# Fitting a nanobody to 2-C-methyl-D-erythritol 2,4-cyclodiphosphate synthase

The surface this nanobody covers is a patch of loops and an adjoining helix, where prolines and phenylalanines lie among charged side chains. It belongs to the target, 2-C-methyl-D-erythritol 2,4-cyclodiphosphate synthase from Pelotomaculum thermopropionicum. All structures and binding outcomes here are computed predictions, not measurements.

Target sequence: MRVGFGYDVHKLVEGRPLVLGGVSIPFVKGLLGHSDADVLAHAVMDALLGAAGAGDIGRHFPDNDGRYKGISSMKLLARVGDILSRQGLAVVNIDSVVVAQGPKLSPFIEEMQKRMAGALQIQPSQVSVKATTTEGLGFAGKGEGIAAYAVALVHKTGQAAT

Starting nanobody: QVQLVESGGGSVQAGGSLRLSCAASGSVSRVNIAGWYRQAPGKQRELVAAIWDDGTTIYADFVKGRFTISRDNAKNTVYLQMNSLKPEDTAVYYCKAWITLRGSETSKDSYWGQGTQVTVSS

Numbering is sequential along each chain rather than following an antibody scheme. Each trial mutates the parent, the best binder so far, which stays in place unless a variant beats it.

## Trial 1

Problem: In the binder's CDR3, W98 packs against target P26 and F108 and hydrogen-bonds to target E111, while S107 grazes target E110. Does W98N/S107Y send predicted binding up, down or flat?

Solution: Down. The variant finds no reliable pose. Asparagine lacks tryptophan's broad nonpolar face, a plausible cause, though S107Y may contribute.

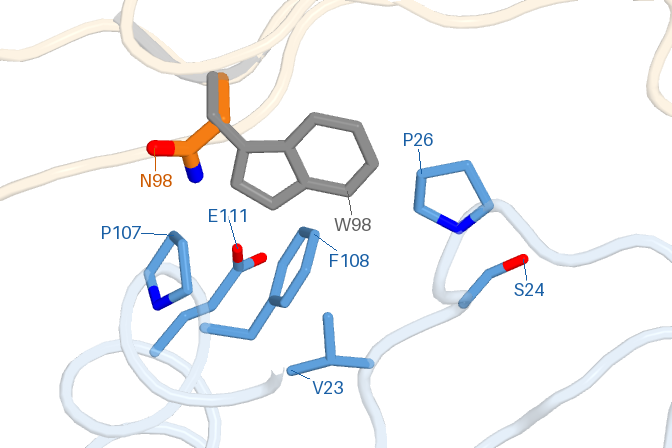
W98N laid onto the parent's pose near target P26, F108 and E111, with the old side chain gray, the new one orange and target residues blue. The close-ups each come from a single predicted structure, whose polar contacts are dashed; the discussion ignores those that don't recur across predictions.

## Trial 2

Problem: Binder I58, in CDR2, rests against target P26 and F27. Is I58A predicted to gain affinity?

Solution: No, predicted affinity falls, and the binder's placement becomes uncertain. Alanine may give up that packing while offering nothing in exchange.

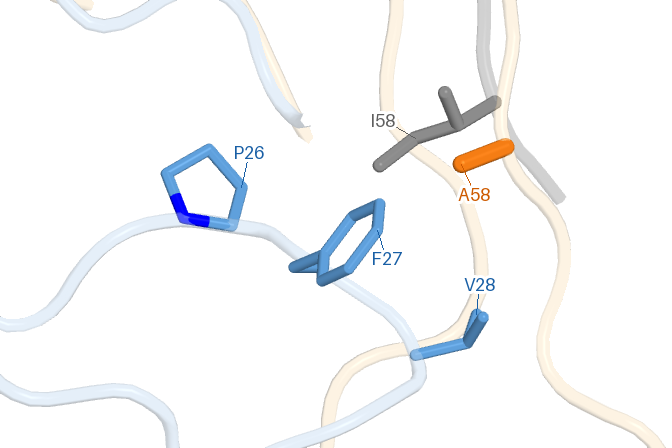
I58A with target P26, F27 and V28.

## Trial 3

Problem: Binder K108, in CDR3, forms a salt bridge with target E110. How should K108Y compare with the parent?

Solution: Binding is likely comparable. Tyrosine lies against target P107, so nonpolar contact apparently makes up for the lost charge pair.

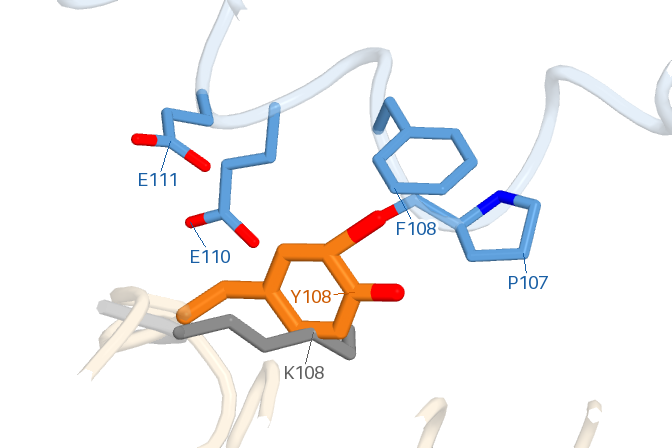
K108Y with target P107, F108 and E110.

## Trial 4

Problem: Binder Y59, in CDR2, brushes target V28, and W98 contacts target P26, F108 and E111. Does Y59I/W98Y hold on more tightly?

Solution: Seemingly not; its predicted grip loosens, with no dependable pose. Tyrosine may be a poor substitute for the larger indole ring, but the mutations are not separated.

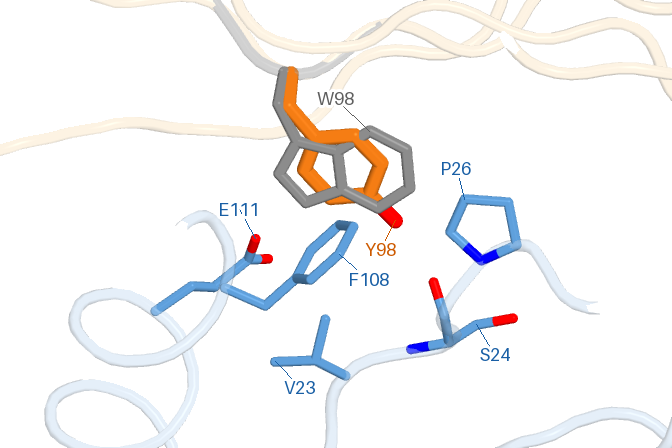
W98Y laid onto the parent's pose near target P26, F108 and E111.

## Trial 5

Problem: Binder Y59 and K96 (CDR3) only skim target V28 and S24, respectively. Does Y59G/K96Y move predicted binding up, down or flat?

Solution: Flat. Y96 hydrogen-bonds to the target's S24 backbone and packs against its P26. Other contacts form too, but binder I33, W52 and D54 lose theirs with target P107, P103 and K104, respectively. The gains and losses seem to cancel.

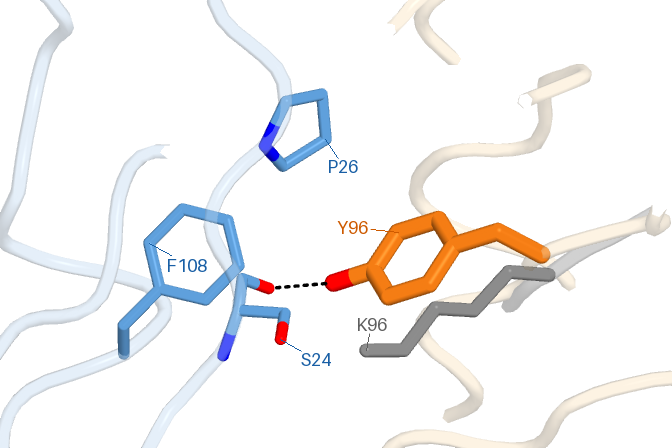
K96Y with target S24, P26 and F108.

## Trial 6

Problem: Binder K96 grazes target S24, W98 lies against target P26 and F108, and both W98 and S110 (CDR3) hydrogen-bond to target E111. Does K96R/W98F/S110Q gain affinity?

Solution: No, expected affinity drops, and no convincing pose emerges. Phenylalanine is smaller than tryptophan and cannot donate its hydrogen bond, though any of these mutations could be responsible.

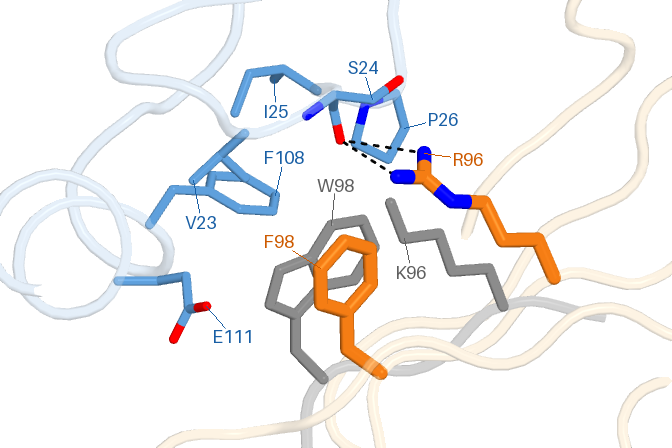
W98F and K96R with target S24, P26, F108 and E111.

## Trial 7

Problem: Binder W98 spans target P26, F108 and E111, while T106, also in CDR3, brushes target E110. What is expected of W98Y/T106K?

Solution: Binding is likely impaired, and the pose is uncertain. W98Y has now lost ground with different companions, which points toward position 98 without proving it.

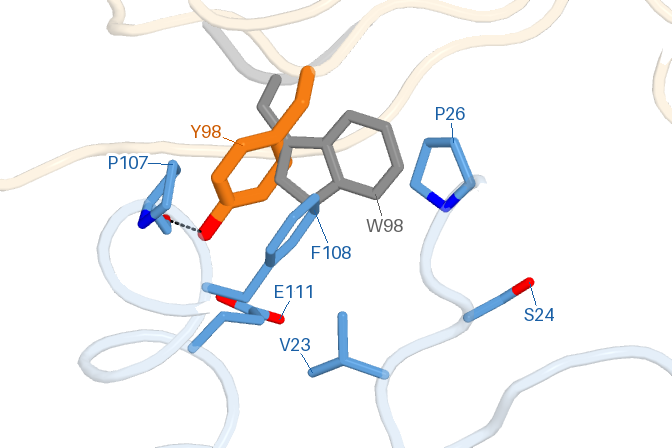
W98Y with target P26, F108 and E111.

## Trial 8

Problem: Binder I58 sits against target P26 and F27. Does I58D hold on more tightly?

Solution: Seemingly yes, by prediction, and it becomes the parent. Yet D58 makes no lasting target contact, and binder D54 loses its salt bridge to target K104. The contacts do not explain the gain. Since alanine fared worse, simply shrinking this side chain is not enough.

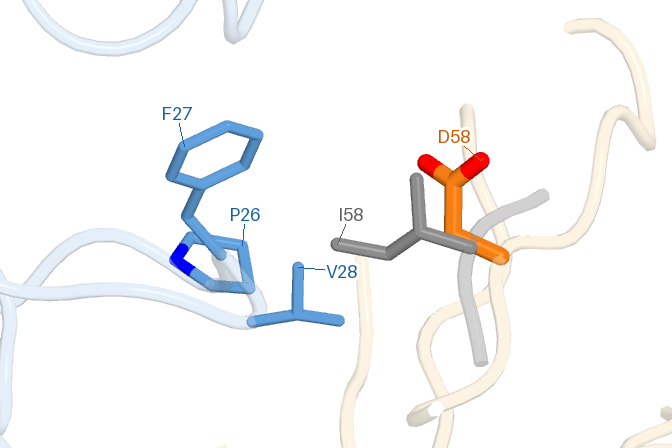
I58D with target P26, F27 and V28.

## Trial 9

Problem: Binder A50, in CDR2, lightly touches target P26, as T106 does target E110. Is predicted binding up, down or flat with A50P/T106I?

Solution: Flat. P50 settles against target P26 and binder D58 reaches target V28, while I106 stays peripheral. The added packing apparently brings little net benefit.

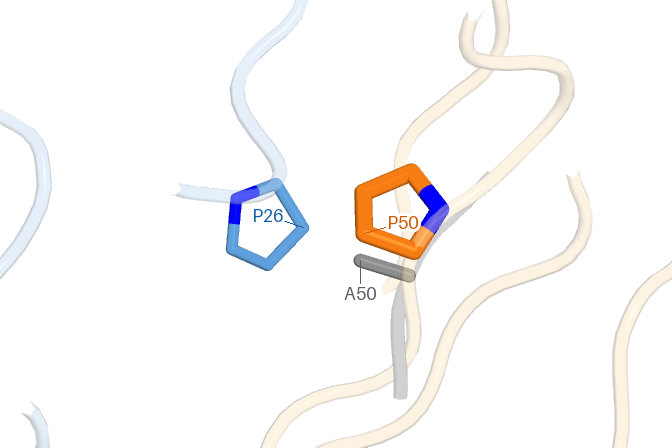
A50P with target P26.

## Trial 10

Problem: Binder T56, in CDR2, has no stable target contact, and S110 hydrogen-bonds to target E111. Does T56D/S110N gain affinity?

Solution: Yes, predicted affinity improves, and both mutations carry forward. The pose shifts: binder D56 and D54 form salt bridges with target K104, and N110 hydrogen-bonds to the target's S24 backbone. Binder W52 gains packing against target P26, while W98 loses that contact and its hydrogen bond to target E111. Acids beside a lysine plausibly help, but neither mutation is isolated.

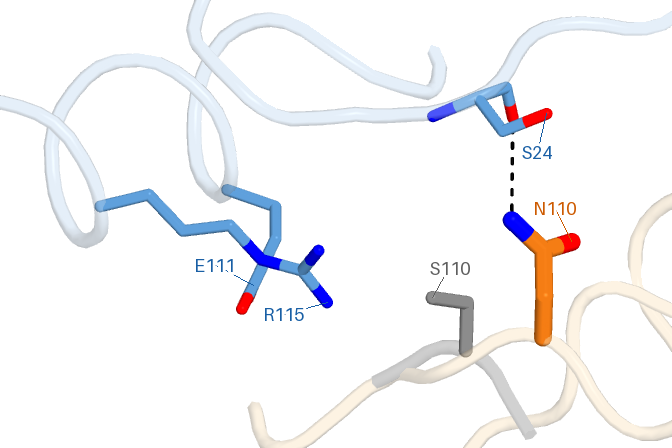
S110N with target S24, E111 and R115.

## Trial 11

Problem: Binder W52, in CDR2, covers target P26, P103, K104, P107 and F108, and T106 now hydrogen-bonds to target K114. How should W52Y/T106I compare with the parent?

Solution: Binding is likely much impaired, with no trustworthy pose. Tyrosine offers less surface and isoleucine lacks threonine's hydroxyl; either could matter in this parent.

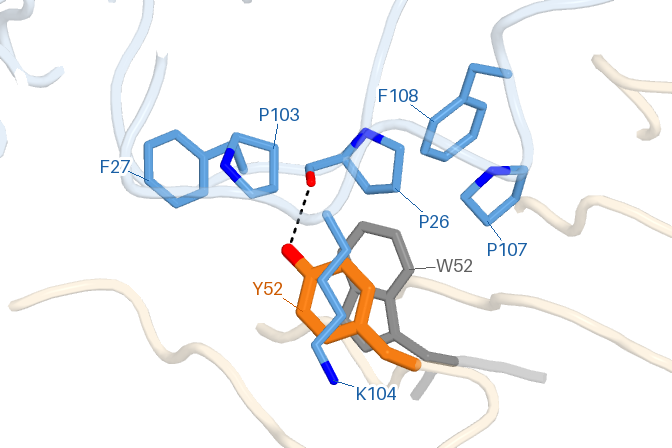
W52Y with target P26, P103, K104 and F108.

## Trial 12

Problem: Binder A50 makes only glancing contact with target P26. Does A50P alone hold on more tightly?

Solution: Seemingly not; its predicted grip loosens sharply, and the binder is no longer reliably placed. Proline restricts the backbone and removes an amide hydrogen. It was tolerated in trial 9, so its cost probably depends on the surrounding residues and pose.

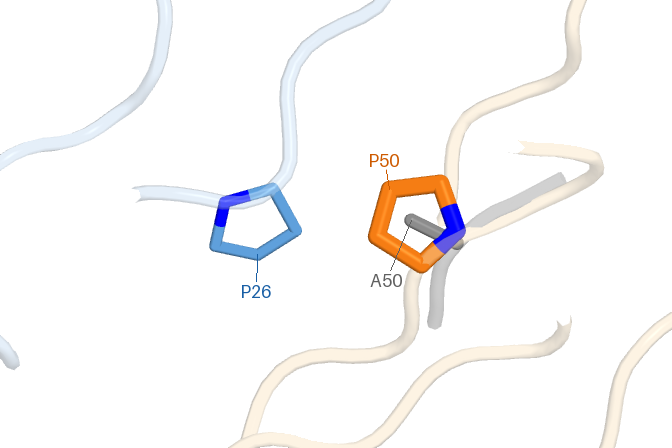
A50P with target P26.

## Trial 13

Problem: Binder W52 lies across target P26, P103, K104, P107 and F108, and N110 bonds to the target's S24 backbone. Does W52Q/N110S take predicted binding up, down or flat?

Solution: Far down, without a credible pose. Glutamine has no ring to lay against the prolines, and serine may be too short to reach the backbone. Their shares of the loss are unknown.

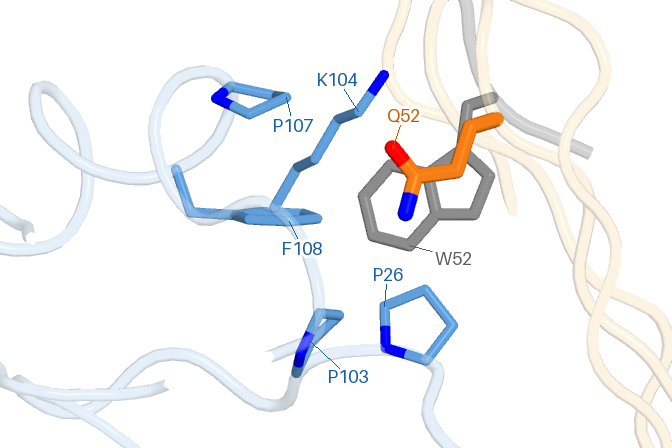
W52Q with target P26, P103, P107 and F108.

## Trial 14

Problem: Binder A50 grazes target P26, W52 covers the patch from target P26 to F108, and K108 pairs with target E110. Does A50P/W52Y/K108L gain affinity?

Solution: Yes, predicted affinity improves greatly, and this becomes the parent. The pose shifts. Y52 hydrogen-bonds to the target's P26 backbone and packs against its P103, L108 rests on target P107, and P50 skims target P26 and V28. Binder D58 meets target V28 and W98 regains target P26, while the salt bridge from D56 disappears.

A50P and W52Y each appeared in much weaker predictions on the same parent, so the combination seems to matter, perhaps by allowing the new pose.

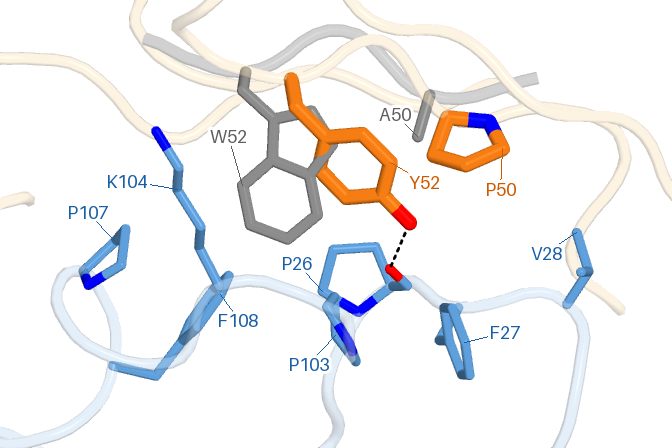
W52Y and A50P with target P26, V28 and P103.

## Trial 15

Problem: Binder Y52 bonds to the target's P26 backbone and touches its P103. What is expected of Y52W?

Solution: Binding is likely impaired. Tryptophan packs against target P103, K104 and F108, and binder P50 against target P26, but the backbone hydrogen bond is gone. This single change supports tyrosine in this background, where a well-placed hydroxyl seems worth more than extra surface.

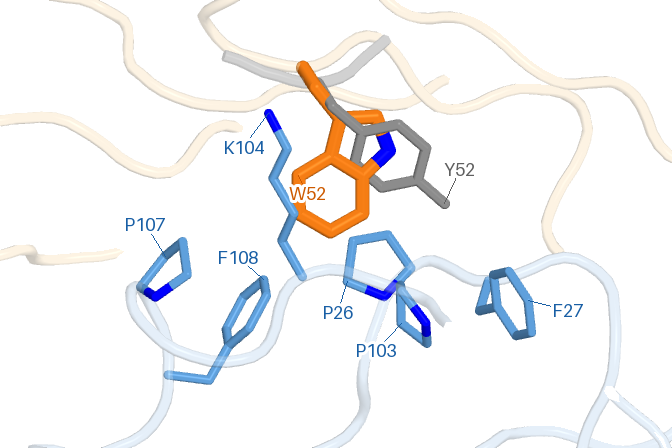
Y52W with target P26, P103, K104 and F108.

## Trial 16

Problem: In the binder's CDR3, R102 and D109 have no consistent target contact, and T106 brushes target E110. Does R102D/T106I/D109E hold on more tightly?

Solution: Seemingly not; its predicted grip loosens. None of the new residues engages the target steadily, though binder S107 gains a hydrogen bond to target E110. The contacts leave this loss unexplained.

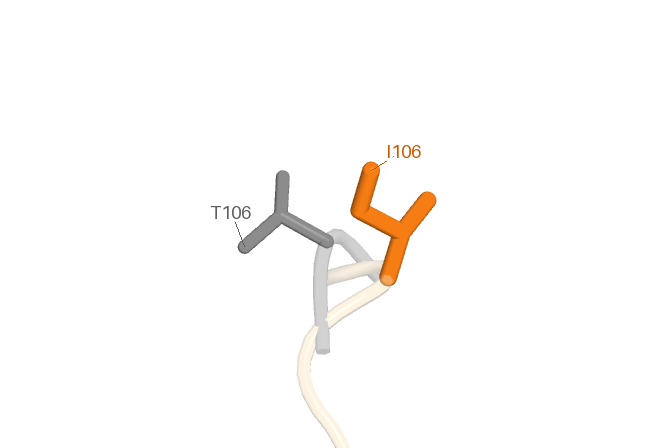
T106I, with no target residue close enough to draw.

## Trial 17

Problem: Binder W98 packs against target P26 and F108. Is predicted binding up, down or flat with W98L?

Solution: Far down, and no reliable pose remains. Leucine is nonpolar but probably too small to span both rings. This isolated change agrees with the losses seen whenever asparagine, tyrosine or phenylalanine occupies the position.

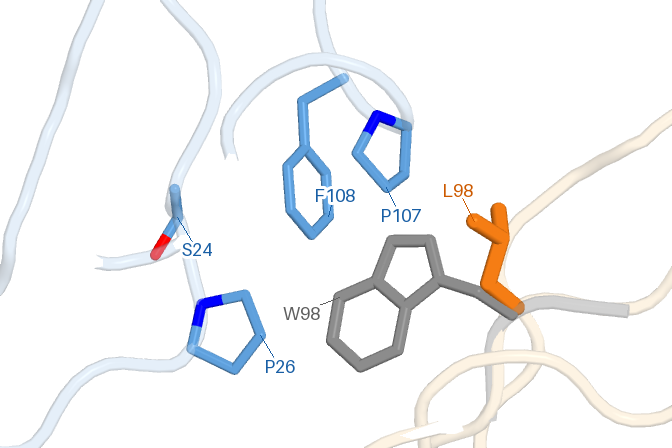
W98L laid onto the parent's pose near target P26, P107 and F108.

## What this target wants from a binder

The best design comes from trial 14 and carries A50P/W52Y/T56D/I58D/K108L/S110N. Its predicted binding is far better than the start's, and its interface is modelled with confidence.

Final nanobody: QVQLVESGGGSVQAGGSLRLSCAASGSVSRVNIAGWYRQAPGKQRELVAPIYDDGDTDYADFVKGRFTISRDNAKNTVYLQMNSLKPEDTAVYYCKAWITLRGSETSLDNYWGQGTQVTVSS

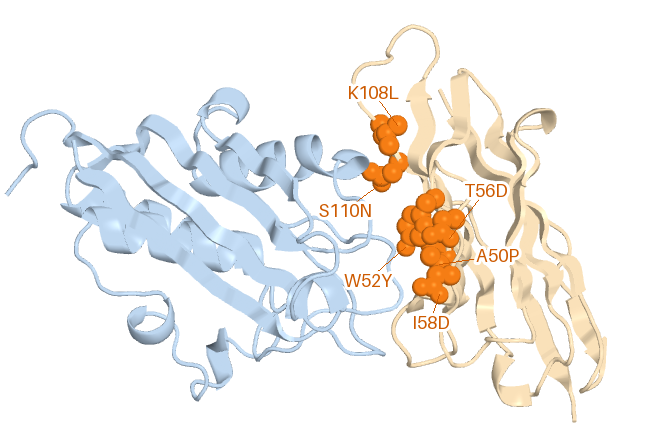
The whole final complex, with the target pale blue, the binder pale orange and side chains that differ from the start as orange spheres.

The predictions favor nonpolar cover over the target's prolines and phenylalanines. Binder position 98 wants tryptophan, bridging target P26 and F108. Binder I33 in CDR1 covers target P107 and F108, and framework L47 covers target P26, F27 and V28, though neither is varied here. At binder position 108, leucine against target P107 fits, and the salt bridge to target E110 appears dispensable.

At binder position 52, the predictions favor tyrosine bonded to the target's P26 backbone, but only in the company of P50 and L108. Position 58 favors aspartate over isoleucine or alanine, for unclear reasons. D56 and N110 are supported only as a pair.

The predictions argue against shrinking W98, introducing P50 alone, or assuming that more contacts mean tighter binding. Binder D61 remains near the like-charged target E14, a possible repulsion that is untested.